Designing a minibinder against a rubrerythrin diiron-binding domain protein

A methionine lies on a helix of the target, its flexible, hydrophobic side chain surrounded by a largely polar site. The target is a rubrerythrin diiron-binding domain-containing protein from Desulfallaceae, and its partner here is a 79-residue minibinder. Every structure comes from a model, and every effect on binding is computed from those structures rather than measured.

Target sequence: MTGQLLTELDVYRIAITNEMRGASFYSSMAANSTDDKTKAIFHKLAEEEKEHHKAFQAILQKAEEITAEPLNKQTASYLKTLSENSVFPVEMNDLVARITPNQALAMGIQAEKDSILLYQELYIHTSSADVKDMLSKLLQEEKLHLVELREQYEELQS

Starting binder: MSRRSRLPSAGGRFLFVQMYLWFRAADRAAGGDDLDDDFDFDDLSEDEFERAYRQLERYLARNLPDQPWLLDELAWIRR

Each design makes swaps in the parent sequence, meaning the best binder so far, and is compared with it.

What does F41P do in a binder loop? Computed binding goes down sharply, and the binder cannot be placed reliably. Its Phe41 has no steady target contact, so contacts do not explain this. Proline may restrict the backbone in a way the fold cannot accommodate.

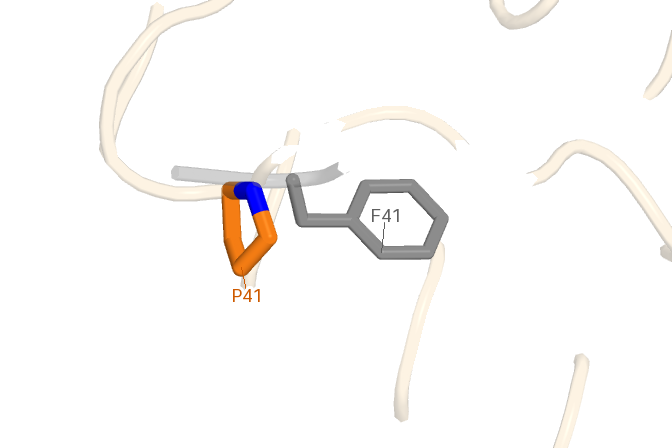
F41P, with the old side chain gray and the new one orange; target residues, blue in close-ups, are too distant to appear here. These views use one predicted model apiece and draw its polar contacts as dashes; the text counts only contacts that most of the models share.

Can tyrosine stand in for tryptophan on the third helix, as in W69Y? The swap is predicted to be strongly deleterious. The binder's Trp69 rests against target Met20, Ala23, Ser24 and Lys50, whereas the variant has no dependable pose. Tyrosine's hydroxyl may suit this patch poorly.

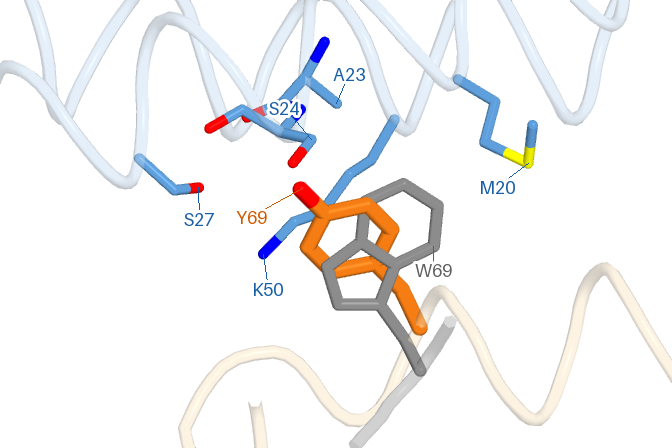
W69Y beside target Met20, Ala23, Ser24 and Lys50.

How about A25M/D66Q, in the first helix and a loop? The pair underperforms in silico, and its placement is uncertain. In the parent sequence, Ala25 meets target Val90, while Asp66 only grazes target Ala31 and Asn93. Methionine could crowd a spot that alanine fits, but either swap may be responsible.

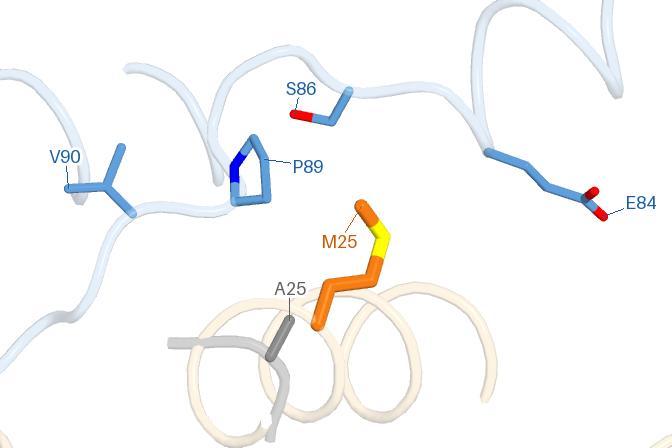
A25M near target Ser86, Pro89 and Val90.

What if one side chain on the first helix shrinks and another grows, with F14A/A25L? Computed binding goes down, and no clear arrangement emerges. The binder gives up a ring that lies against target Arg13 and Ile14 and adds bulk beside target Val90. Lost packing and crowding are both plausible causes.

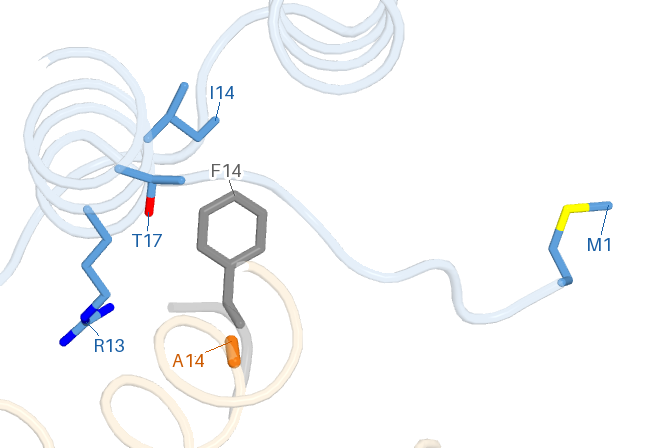
F14A near target Arg13, Ile14 and Thr17.

Do smaller rings serve on the first and third helices, as in W22F/W76F? This is computed to be highly unfavorable. The binder's Trp22 covers target Arg21, Phe88, Pro89 and Val90, and its Trp76 lies along target Gln57 and Gln61. The variant finds no convincing fit, perhaps because phenylalanine offers less surface and cannot donate a hydrogen bond.

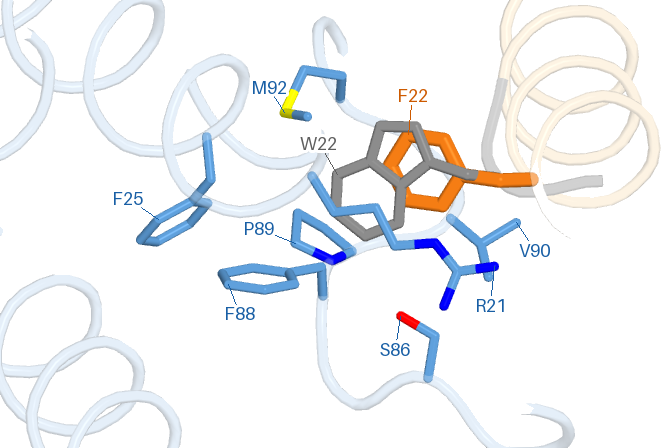
W22F among target Arg21, Phe88, Pro89 and Val90.

What follows from A25E/W69F, on the same two helices? Computed binding goes up greatly, and this becomes the parent sequence. The binder's Glu25 touches target Val90, as alanine does. Its Phe69 keeps target Ala23, Ser24 and Lys50 but gives up Met20. A compact, wholly nonpolar ring may sit more comfortably here, though the contacts hardly explain the gain and neither swap can take sole credit.

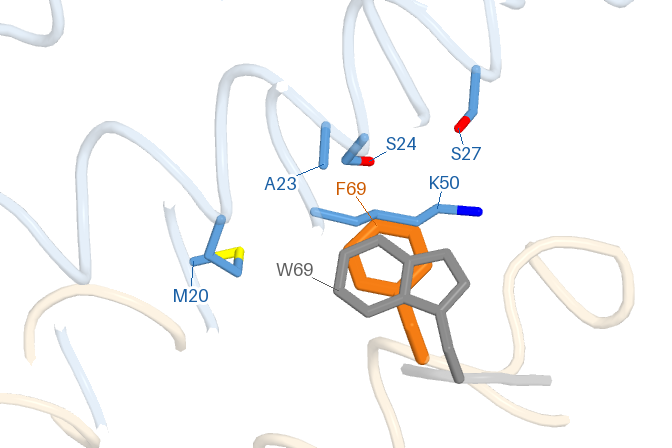
W69F beside target Met20, Ala23, Ser24 and Lys50.

How does W22Y fare on its own? It underperforms the new parent sequence in silico. The binder's Trp22 contacts target Arg21, Ser24, Val90 and Met92 and hydrogen-bonds to the backbone of Phe88. Tyrosine keeps Arg21 and Val90 and bonds to the backbone of target Pro89 instead. The binder's Phe23 picks up target Met20, apparently too little to offset the narrower coverage.

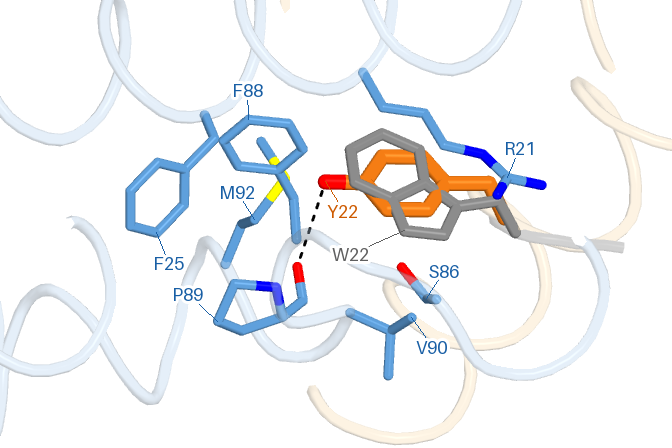
W22Y among target Arg21, Phe88, Pro89, Val90 and Met92.

What about A30L/F69R, a larger group on the first helix and a charge on the third? The combination is predicted to be severely deleterious, with no trustworthy pose. The binder's Ala30 merely brushes target Asp94, but its Phe69 packs against target Ala23, Ser24 and Lys50. Repulsion between arginine and that lysine is one possible cause.

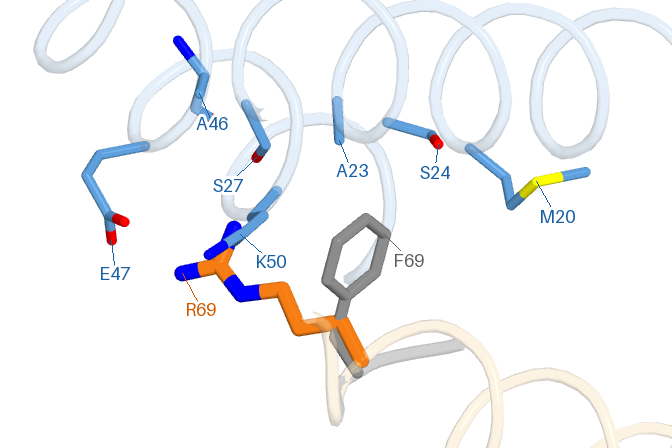
F69R, laid onto the earlier design's pose, near target Ala23, Ser24, Glu47 and Lys50.

Suppose two hydrophobic residues turn polar, with F23E/L64T? Computed binding goes down steeply, and the docking becomes uncertain. The binder's Phe23, on the first helix, skims target Met20, Ser24 and Met92, and its loop residue Leu64 skims target Asn93. Such faint contacts explain little; these side chains may support the binder's own fold.

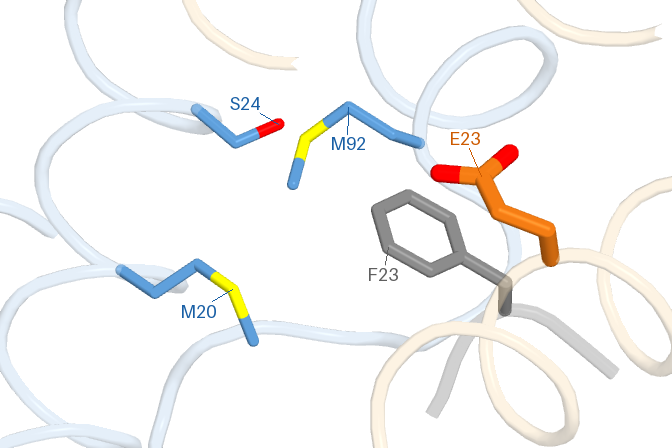
F23E near target Met20, Ser24 and Met92.

Does one methylene group matter, as in the loop swap Q67N? The change is computed to be very unfavorable. The binder's Gln67 hydrogen-bonds to target Ser24 and Ser28 and leans on Ser24 and Ser27, while the variant cannot be positioned with confidence. Asparagine carries the same amide, which suggests that reach is what counts.

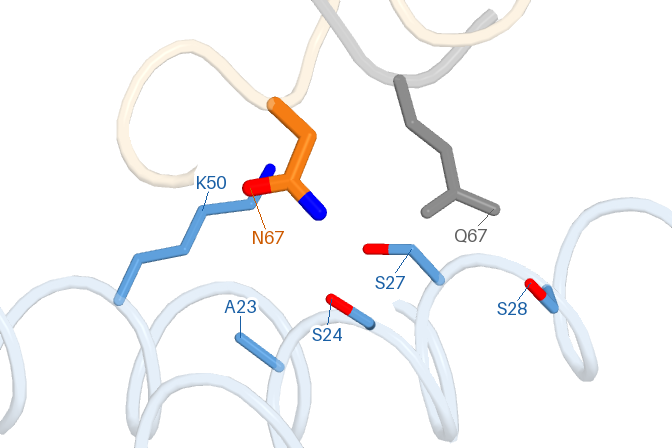
Q67N beside target Ser24, Ser27 and Ser28.

What happens with E73L on the third helix? It underperforms badly in silico and yields no settled complex. The binder's Glu73 packs against target His53 and hydrogen-bonds to both His53 and Gln57. Leucine's side chain can make neither bond, and probably leaves those polar groups unsatisfied.

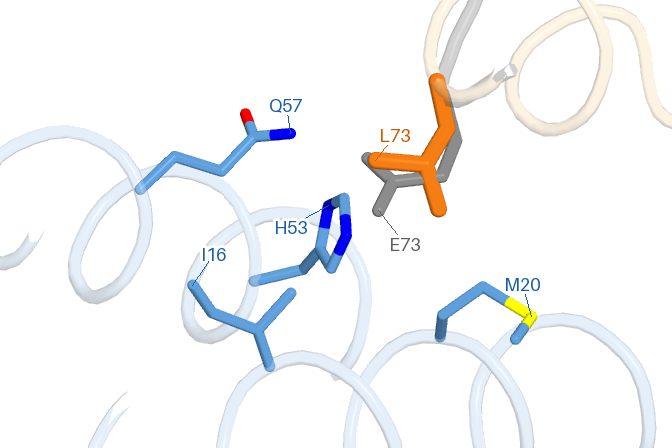
E73L, laid onto the earlier design's pose, near target His53 and Gln57.

And D66L/L70V, in the third helix and the loop before it? Computed binding goes down a long way, leaving the pose in doubt. The binder's Asp66 scarcely reaches target Ala31, whereas its Leu70 sits against target Met20 and Ser24. Valine is shorter and less suited to helices, so it may loosen that packing, though the loop swap could also contribute.

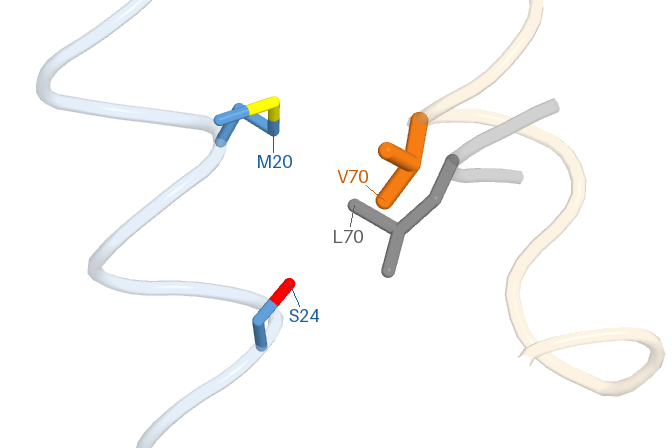
L70V beside target Met20 and Ser24.

How do more polar rings behave on the third helix, in F69Y/W76H? They are predicted to be strongly deleterious. The parent sequence sets Phe69 against target Ala23, Ser24 and Lys50, and Trp76 against target Gln57 and Gln61; the variant has no reliable placement. This echoes W69Y, although histidine's smaller surface may share the blame.

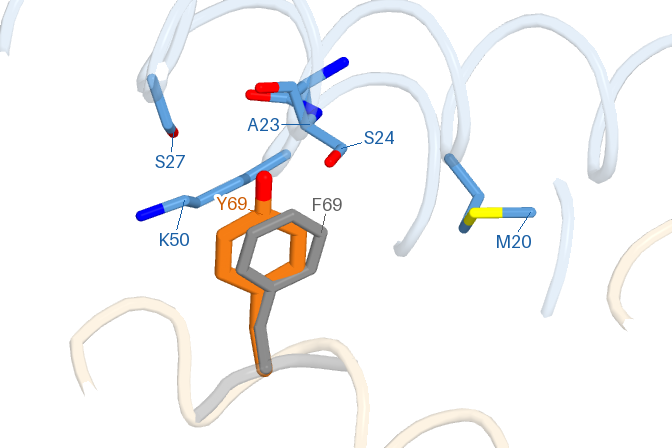
F69Y, laid onto the earlier design's pose, near target Ala23, Ser24 and Lys50.

What does N63R do on the second helix? It is predicted to be beneficial and joins the parent sequence. The binder's Asn63 has no lasting target contact, while arginine just reaches target Asn93. Elsewhere, binder Phe14 gains target Met1. These changes are modest, but a long, positive side chain may suit the neighborhood of target Asp94.

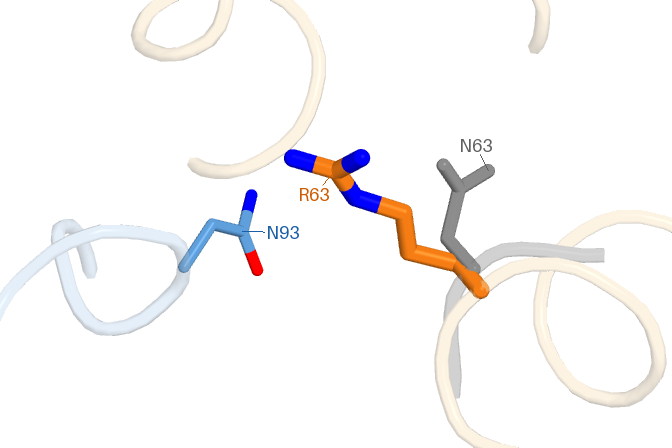
N63R near target Asn93.

Where does F39Y/E73S lead, in a loop and the third helix? The design outperforms the parent sequence in silico, and both swaps carry forward. Binder position 39 has no steady target contact with either ring. The binder's Ser73 keeps the packing and hydrogen bond to target His53 but drops Gln57. Its Trp76 now hydrogen-bonds to target Gln61 instead of packing there, and its Phe14 trades target Met1 for Leu79. Set beside E73L, this suggests that bonding to the histidine matters more than charge, although serine is never tested alone.

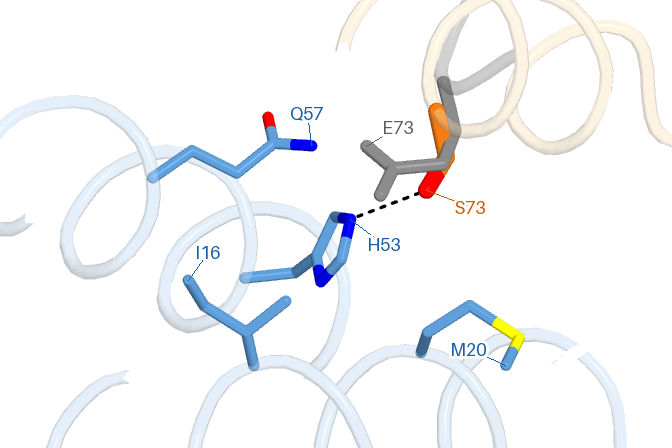
E73S near target Met20, His53 and Gln57.

What comes of a more hydrophobic first helix, with L15F/E25V? The pair is computed to be unfavorable. The binder's Leu15 touches target Arg13 and Ile16; phenylalanine loses Arg13 and adds Thr17, Met20 and His53. Valine retains target Val90. Meanwhile, target Glu64 gains hydrogen bonds from binder Ser9 and the Gly11 backbone but loses its salt bridge to binder Arg79. The new contacts seem not to repay the lost ones.

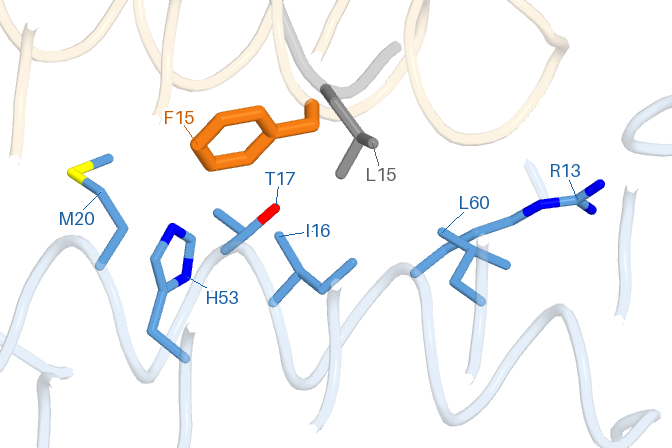
L15F among target Arg13, Ile16, Thr17, Met20 and His53.

What is the effect of W22M/D42N, in the first helix and a loop? Computed binding goes down markedly. The binder's Trp22 contacts target Arg21, Ser24, Pro89 and Glu91 and hydrogen-bonds to Ser86 and the Phe88 backbone; methionine touches only Met20 and Arg21. Binder position 42 shifts a glancing contact from target Lys80 to Met1. Elsewhere in the binder, Ala26 and Trp76 gain packing, while Phe14, Gln18 and Phe23 lose contacts. Removal of the broad, hydrogen-bonding ring is the likelier cause, though it is not isolated.

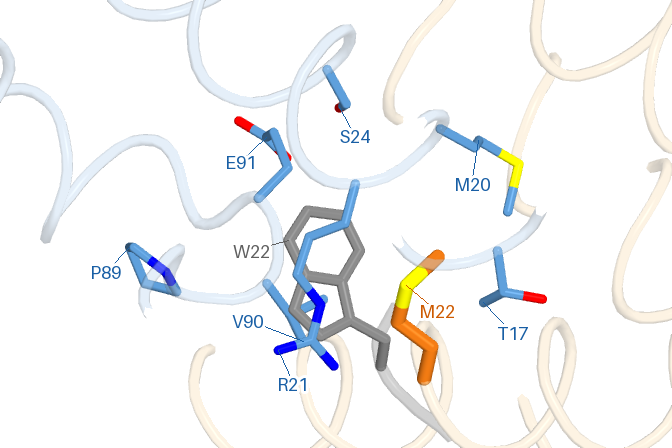
W22M among target Met20, Arg21, Ser24, Pro89 and Glu91.

What do glutamines bring to the binder's C-terminal end, in W76Q/R79Q? The design underperforms by a wide margin in silico. Its Gln76 keeps the packing on target Gln57 and the hydrogen bond to Gln61 but loses Leu60. Its Gln79 loses arginine's contact with target Gln61 and salt bridge to Glu64. The pose shifts, and binder Phe14 and Ser73 stop packing against target Leu79 and His53, respectively. Together, the original residues may steady the whole interface.

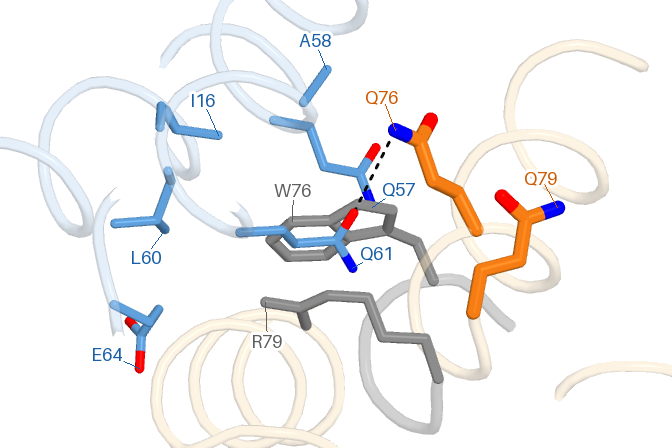
W76Q/R79Q beside target Gln57, Leu60, Gln61 and Glu64.

The best design overall carries A25E/F39Y/N63R/W69F/E73S. It far outperforms the starting binder in silico, and its interface is predicted with confidence.

Final binder: MSRRSRLPSAGGRFLFVQMYLWFREADRAAGGDDLDDDYDFDDLSEDEFERAYRQLERYLARRLPDQPFLLDSLAWIRR

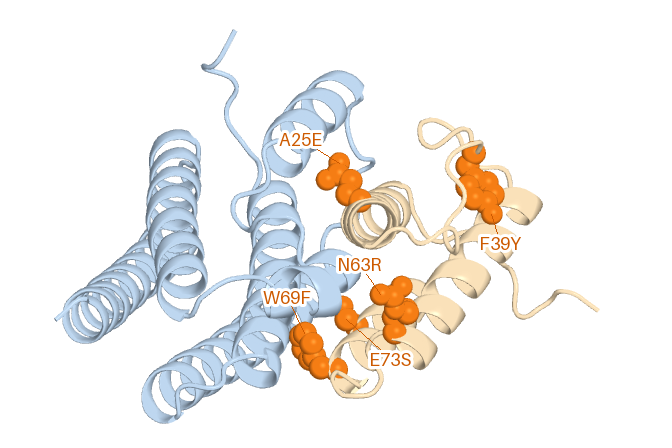
The final complex, with the target pale blue, the binder pale orange and side chains that differ from the start as orange spheres.

So what does this target want? On the binder's first helix, the predictions favor tryptophan at 22, spanning target Arg21 and the loop around Phe88. Around it, the best design keeps Phe14 and Leu15 against target Arg13, and Glu25 against target Val90. Binder Met19, Phe23 and Leu70 give target Met20 a hydrophobic cover.

Further along the binder, the predictions favor arginine at 63, which forms a salt bridge with target Asp94 in the final model, and glutamine at 67 to reach target Ser24 and Ser28. They also favor designs with phenylalanine at 69, a hydrogen-bonding partner for target His53 at 73, and Trp76 with Arg79 facing target Leu60, Gln61 and Glu64. They disfavor smaller replacements at 22, proline at 41, a shorter amide at 67, tyrosine at 69 and leucine at 73. Paired swaps add more tentative warnings against charge at 23 or 69, larger hydrophobic groups at 25 and valine at 70.